# Editing an antibody Fv against Gar1

Target, the H/ACA RNA-protein complex protein Gar1 from the TACK group: MSPRLVFNWVIVAILRRIGKILSAVPSGHFLASAEHVPKLGTLLFSSSGKELGRVEDVLGPVSSPFLLVRPHSNSVLPGAQLFVKRGRASERRNKIG

Starting Fv (numbered sequentially per chain, with H: and L: marking heavy and light residues and target residues unprefixed): VH: EVKLLESGGGLVQPGGSLKLSCAASGFTFSDYYMNWVRQAPGKGLEWIGEIDPEGSTINYTPSLKDKFIISRDNAKNTLYLQMIKVRSEDTALYYCVREDDWTDALESWGQGTLVTVSA VL: QAVVTQESALTTSPGETVTLTCRSSTGAVTFKNYANWVQEKPDHLFTGLIGGTVNRAPGVPARFSGSLIGDKAALTITGAQTEDEAIYFCALEYNKNLVFGGGTKLTVL

In silico complex, binder last:
Amino acid sequence: MSPRLVFNWVIVAILRRIGKILSAVPSGHFLASAEHVPKLGTLLFSSSGKELGRVEDVLGPVSSPFLLVRPHSNSVLPGAQLFVKRGRASERRNKIG
Amino acid sequence: EVKLLESGGGLVQPGGSLKLSCAASGFTFSDYYMNWVRQAPGKGLEWIGEIDPEGSTINYTPSLKDKFIISRDNAKNTLYLQMIKVRSEDTALYYCVREDDWTDALESWGQGTLVTVSA
Amino acid sequence: QAVVTQESALTTSPGETVTLTCRSSTGAVTFKNYANWVQEKPDHLFTGLIGGTVNRAPGVPARFSGSLIGDKAALTITGAQTEDEAIYFCALEYNKNLVFGGGTKLTVL
């Protein structure tokens, strides 16, 4: 049995919706709504597990926080739903800021 | 049910060393950031440090950096705190804490293990 | 090192709304300080309530909410209950280091 197949199943099974893309902004980033405030650098995924980008900044009022998203894919469009992976917090914390 | 059980506390002389353990169960230990926090008698909480899920990145309170070594053994579901050249001010309850991976809250705490540093 | 400051004690009554605050010596508290709130009940029973300033931990009652108010992080208990009598610690993150405040003793009469 391939270790890659086992990892793929586990990763796909643990996605949680965090928000959605609202609009593009002039800097080439996207503005998104958020249900939770993630740490900066958190990787963002589609419902199918495709990496879409990462959290660059958190903005706006506490009652309605927004994420500034740095895209990693041409597929990042307004209305796209955003997911985080459970157990993937180490990736954002291990990156040098 | 998440369970964290600290052990290895006790009486130690100044200048001695001690290694604390935290046995984890009820969750996938290797997926979580783990923390050590201490509380000296009659005092508030002091964060000692954190260790990432893989055990490759460890962050400490700067003043404690050379006094403590945090490590983990994911095969044994165990978190460790090595205390080096202890002093009387290291007398405290030492807590093992799991950080929630969704909210980042310091969600689950053990009961603590008491370290007493006395001549 | 940064100093995190909380009210030493607050008193409320069942059904009232009470807000605890968490101030940083370095300036205004923002989302980048990832404010964390922890409850301590008698015999050193600790439970995490809030992470990331606003994120309620699983199983925490909805009456607990985290926010930023002015320059401070805040924990609001909307409709306090007698079992909410506890010590509440906040912690703020600075360059991957977590610093606790001194704790607020909440009395619910």

All structures and outcomes here came from computation, and none was measured experimentally.

## Step 1: H:T103→H/L:Y34→M/L:G52→Y

In CDR-L1, L:Y34 lay against K39 and hydrogen-bonded to the L40 backbone, while H:T103 and L:G52 only grazed H36 and V37, respectively. Replacing all three lowered predicted affinity, so the starting Fv remained the parent. The variant could not be placed reliably, leaving the cause unclear.

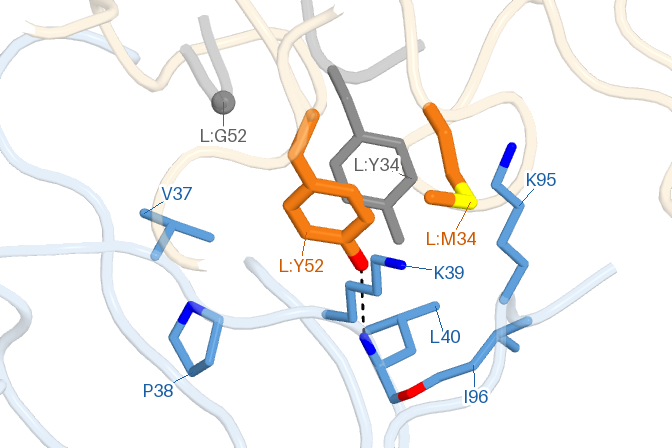
L:Y34→M and L:G52→Y near V37, K39 and L40, with old side chains gray, new ones orange and target residues blue. In every panel, a dashed line is a polar contact in that particular model; the discussion ignores those that don't recur across predictions.

## Step 2: H:D101→W

H:D101 in CDR-H3 formed a salt bridge with R86 and a hydrogen bond to the G87 backbone. Tryptophan brought a predicted gain, and this variant became the parent. The indole spread over R16, V84, K85 and R86, while H:D31 took over the salt bridge and H:W102 left V84. A broad ring probably suited this patch because arginine and lysine offer long hydrocarbon stems for packing.

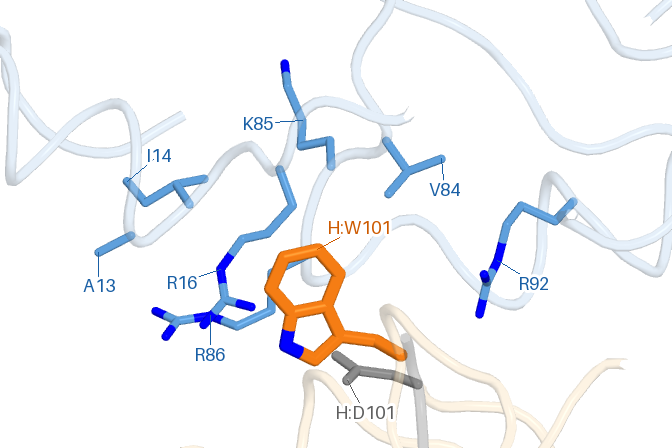
H:D101→W with target R16, V84, K85 and R86.

## Step 3: L:Y34→W

This edit enlarged the ring that touched K39 and bonded to the L40 backbone. It was predicted to weaken binding. Tryptophan covered P38, K39 and L40 but made no hydrogen bond, and heavy-chain contacts with R93 disappeared. Extra surface apparently could not replace the tyrosine hydroxyl.

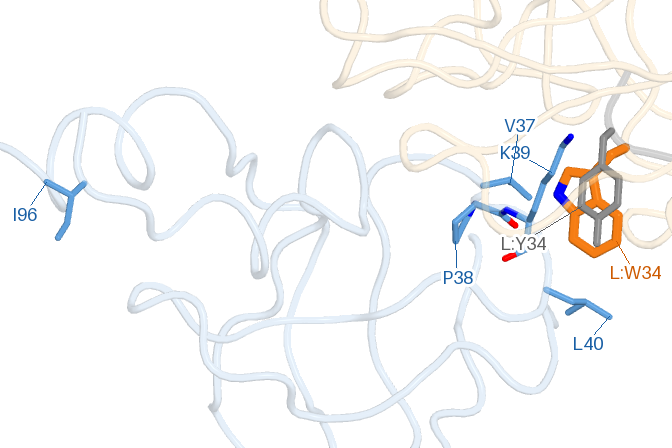
L:Y34→W beside target P38, K39 and L40.

## Step 4: H:E54→N/L:Y34→V/L:K96→I

H:E54 in CDR-H2 hydrogen-bonded to S90, L:Y34 held K39 and L40, and L:K96 in CDR-L3 brushed R93 and G97. The combination gave a predicted loss. Isoleucine settled against R93, but asparagine found no lasting partner, valine kept only K39, and the L:K32 salt bridge to D57 broke. The missing polar contacts may have outweighed the added packing.

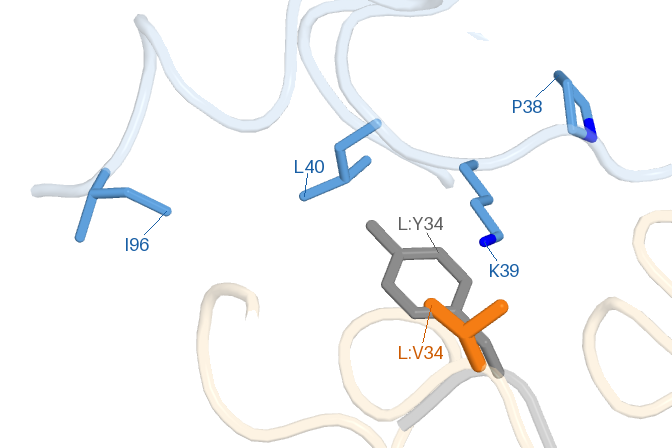
L:Y34→V with target P38, K39 and L40.

## Step 5: L:K32→R/L:Y34→W/L:N55→L

L:K32 paired with D57, L:Y34 engaged K39 and L40, and L:N55 in CDR-L2 touched H36 and bonded to the V37 backbone. Predicted affinity was much lower after these edits, and no dependable pose emerged. The tryptophan had already been unfavorable alone, and its companions probably added to the damage.

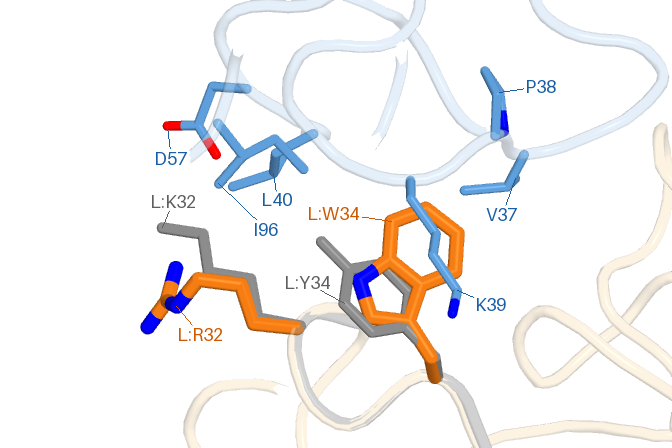
L:Y34→W and L:K32→R laid onto the parent's pose, near target K39, L40 and D57.

## Step 6: L:K96→T

L:K96 made only glancing contact with R93 and G97. Threonine left predicted affinity about the same and was not kept. It rested against N94, seemingly trading one peripheral contact for another.

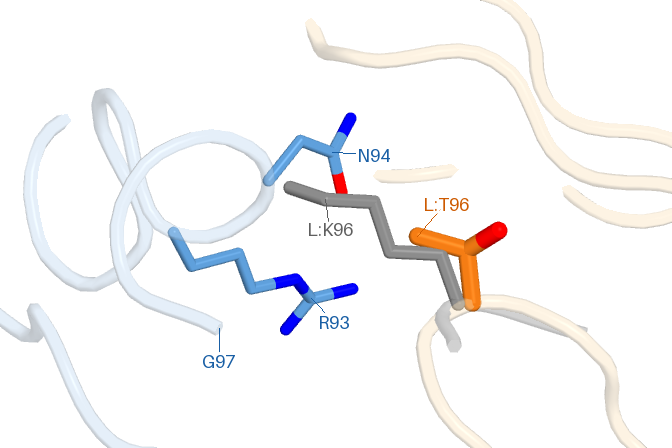
L:K96→T near target R93, N94 and G97.

## Step 7: H:W101→Y/L:F31→A/L:K32→N

H:W101 covered the patch around V84, L:F31 in CDR-L1 nestled among V37, V58 and V62, and L:K32 touched L40 and paired with D57. Shrinking all three caused a large predicted loss. The complex could not be modelled with confidence. Removing hydrophobic surface and a charge together was a plausible cause, though no single edit could be blamed.

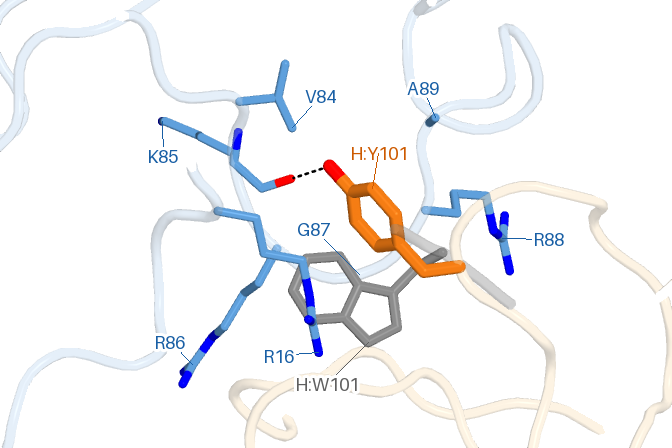
H:W101→Y with target R16, V84, K85 and R86.

## Step 8: H:Y32→L

H:Y32 in CDR-H1 leaned on R86. With leucine there, predicted affinity was lower. The new side chain made no stable contact, and neighboring H:D31 also stopped packing against R86, suggesting that the flat ring had helped hold the arginine in place.

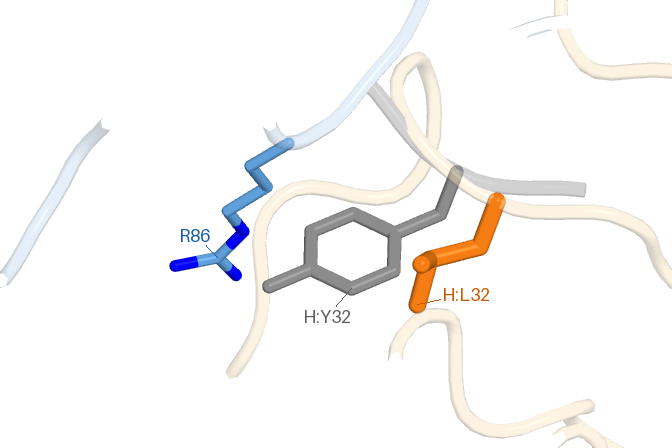
H:Y32→L beside target R86.

## Step 9: L:N97→D

L:N97 in CDR-L3 had no persistent target contact. Aspartate made essentially no difference to predicted binding, and the parent stayed. It found no partner either, so the added charge was probably too distant to matter.

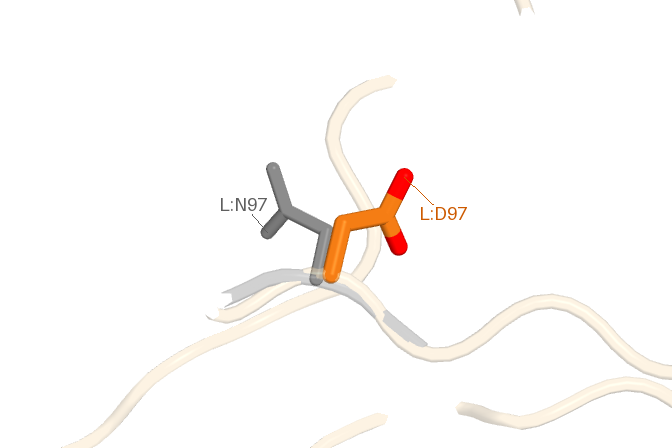
L:N97→D, with no target residue close enough to draw.

## Step 10: L:F31→Y

This edit added a hydroxyl to the ring lying among V37, V58 and V62. It was predicted to strengthen binding and was carried forward. Tyrosine packed against V37, V58 and P65 and hydrogen-bonded to the backbones of P61 and V62, while the heavy chain gained contacts with A89 and R92 but lost a salt bridge to R93. The likely benefit was anchoring a target loop without giving up aromatic packing.

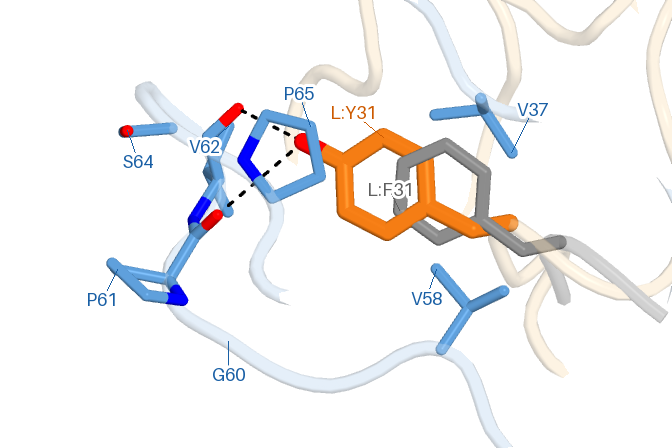
L:F31→Y among target V37, V58, P61, V62 and P65.

## Step 11: H:Y33→I

H:Y33 in CDR-H1 lay along R92 and R93. Isoleucine produced a predicted loss. It held neither arginine, and nearby heavy-chain contacts with R88, A89 and R92 also vanished. A short, branched side chain probably lacked the reach to support this loop.

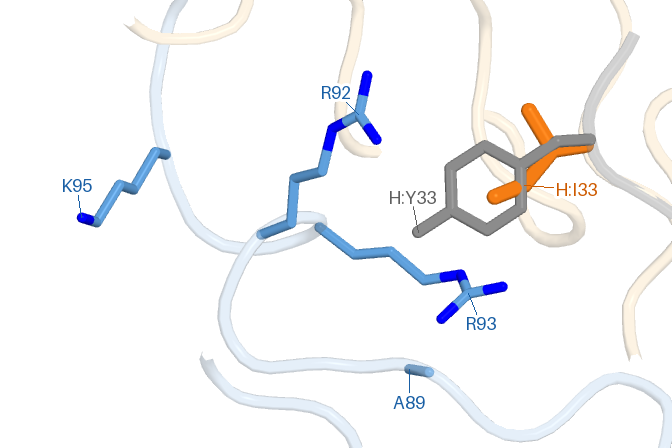
H:Y33→I near target A89, R92 and R93.

## Step 12: H:D52→Y/L:V54→I/L:N55→T

H:D52 in CDR-H2 touched A89. In CDR-L2, L:V54 touched V37, and L:N55 met H36 and the V37 backbone. Predicted affinity was higher, and all three edits entered the parent.

The tyrosine packed against E91 and R92, isoleucine stayed on V37, and threonine hydrogen-bonded to H36 in place of the backbone. L:Y34 also gained a bond to the P38 backbone. Either chain could have supplied the improvement, since none of these edits was tried alone.

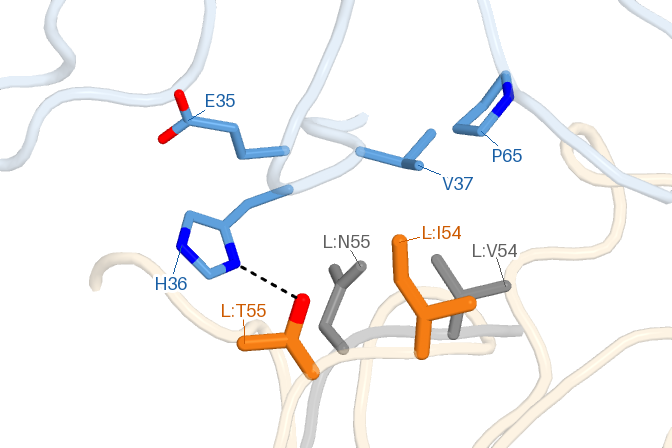
L:N55→T and L:V54→I beside target H36 and V37.

## Step 13: H:Y33→M/L:Y34→V/L:T55→W

Each old residue made hydrogen bonds: H:Y33 to the R92 backbone, L:Y34 to the P38 and L40 backbones, and L:T55 to H36. The edits were predicted to weaken binding sharply. No trustworthy pose remained to explain why, although losing all three hydroxyls may have contributed.

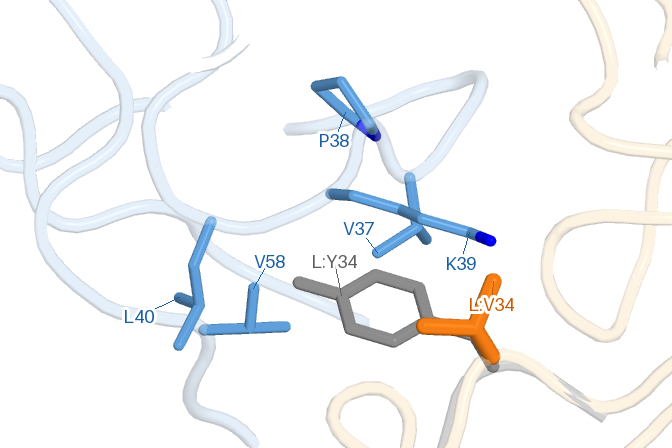
L:Y34→V laid onto the parent's pose, near target P38, K39 and L40.

## Step 14: H:S30→E/H:Y33→L/L:G52→S

H:S30 in CDR-H1 skimmed R88, H:Y33 held R92, and L:G52 scarcely reached V37. A large predicted loss followed. Glutamate formed a salt bridge with R88 and serine bonded to the V37 backbone, but leucine lost hold of the target and H:E99 no longer paired with K39. The new polar contacts apparently failed to repay the disruption of established ones.

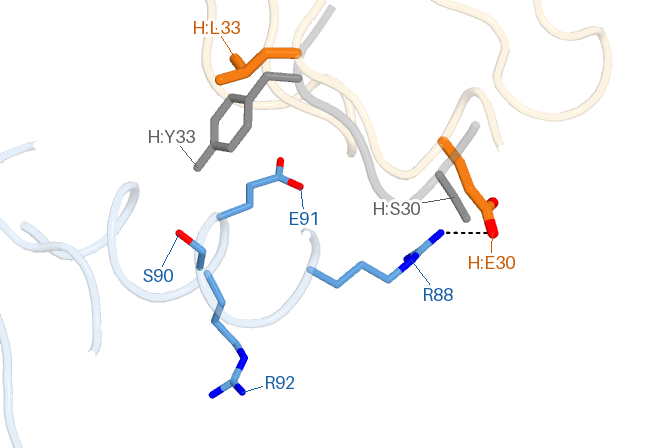
H:Y33→L and H:S30→E with target R88, E91 and R92.

## Step 15: H:P53→Y/H:W101→E/H:D104→Q

H:P53 in CDR-H2 touched E91. In CDR-H3, H:W101 spanned I14 to R16 and V84 to R86, while H:D104 touched K39 and paired with R92. Predicted affinity was far lower. Tyrosine reached G87, R88 and E91, and glutamine bonded to H36 and V37, but glutamate hardly met the target. Losing the indole's packing and the aspartate's salt bridge probably outweighed these additions.

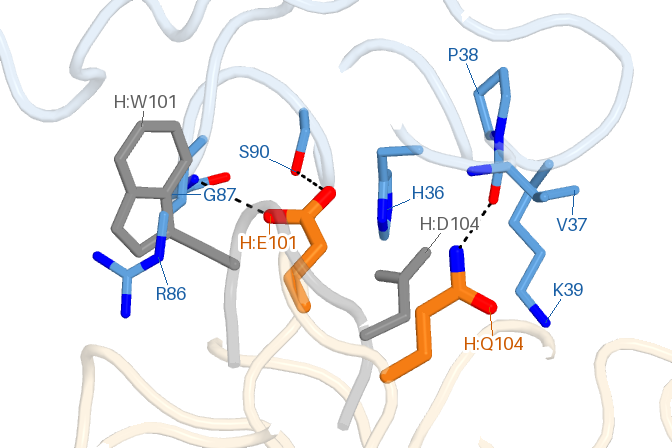
H:W101→E and H:D104→Q near target H36, V37, K39 and R86.

## Step 16: L:G52→F

L:G52 in CDR-L2 sat just within reach of V37. Phenylalanine alone caused a large predicted loss, with no credible pose. The position probably had no room for a ring, which would also fit the tyrosine in step 1. Light contact need not mean free space.

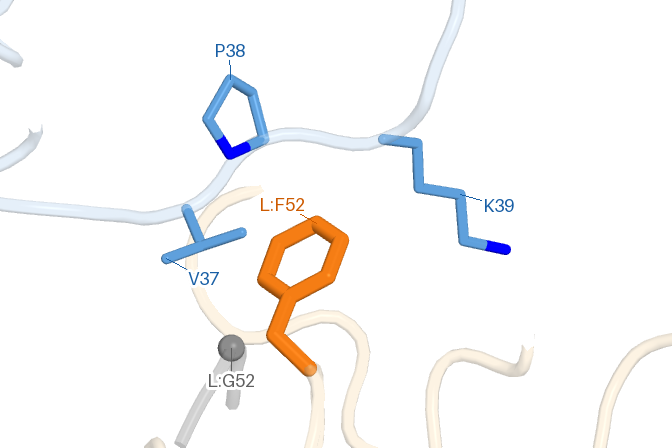
L:G52→F beside target V37, P38 and K39.

## Step 17: H:Y33→R

H:Y33 packed against R92 and bonded to its backbone. Predicted affinity was roughly unchanged with arginine, which was not adopted. Its positive charge lay near that of K39, and H:Y52 lost touch with E91. These contacts did not explain why arginine was tolerated, though its length may have helped.

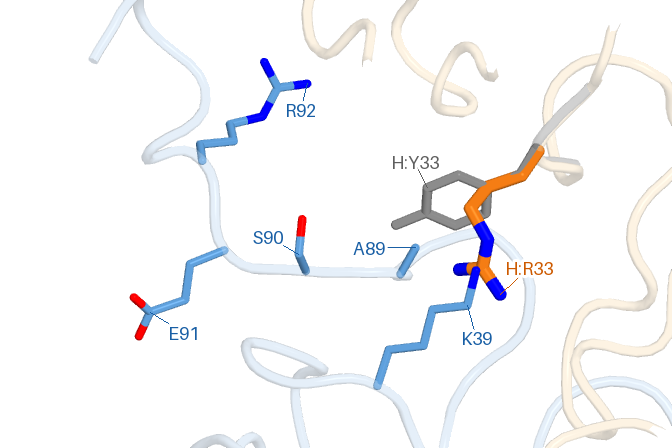
H:Y33→R near target K39, E91 and R92.

## The design with H:D52→Y/H:D101→W/L:F31→Y/L:V54→I/L:N55→T

The best design combined steps 2, 10 and 12. Its interface was modelled confidently, and its predicted affinity was much higher than that of the starting Fv.

Final sequence: VH: EVKLLESGGGLVQPGGSLKLSCAASGFTFSDYYMNWVRQAPGKGLEWIGEIYPEGSTINYTPSLKDKFIISRDNAKNTLYLQMIKVRSEDTALYYCVREDWWTDALESWGQGTLVTVSA VL: QAVVTQESALTTSPGETVTLTCRSSTGAVTYKNYANWVQEKPDHLFTGLIGGTITRAPGVPARFSGSLIGDKAALTITGAQTEDEAIYFCALEYNKNLVFGGGTKLTVL

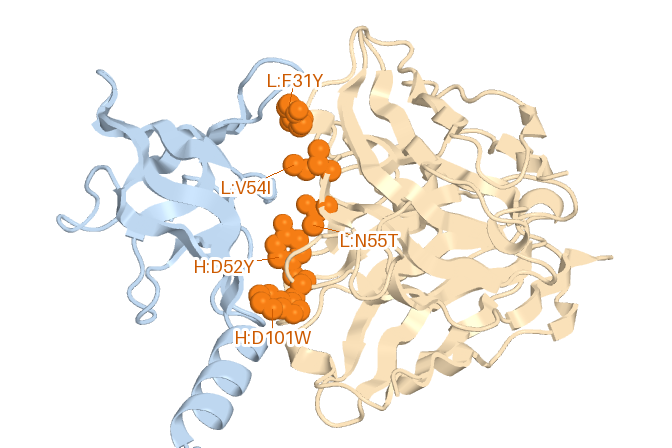
The final complex, with Gar1 pale blue, the Fv pale orange and the edited side chains as orange spheres.

## What Gar1 wanted from a binder

The predictions favored tryptophan at H:101, lying across the target's R16 and V84 strands, and tyrosines at L:31 and L:34, which combined packing with hydrogen bonds to loop backbones. Tyrosine was also preferred to leucine at H:32 and to isoleucine at H:33, each facing an arginine. H:Y52, L:I54 and L:T55 were favored as a group.

Around these rings, the final model matched charges: H:D31 with R86, H:E99 and L:E93 with K39, H:E50, H:E99 and H:D104 with R92, and L:K32 with D57. None of these binder residues was edited alone, so their individual worth remained uncertain.

The predictions disfavored a ring at L:52, branched aliphatic residues at H:32 or H:33, and every variant that replaced L:Y34 or H:W101, even when fresh contacts appeared elsewhere. The single edits at L:96 and L:97 offered little either way.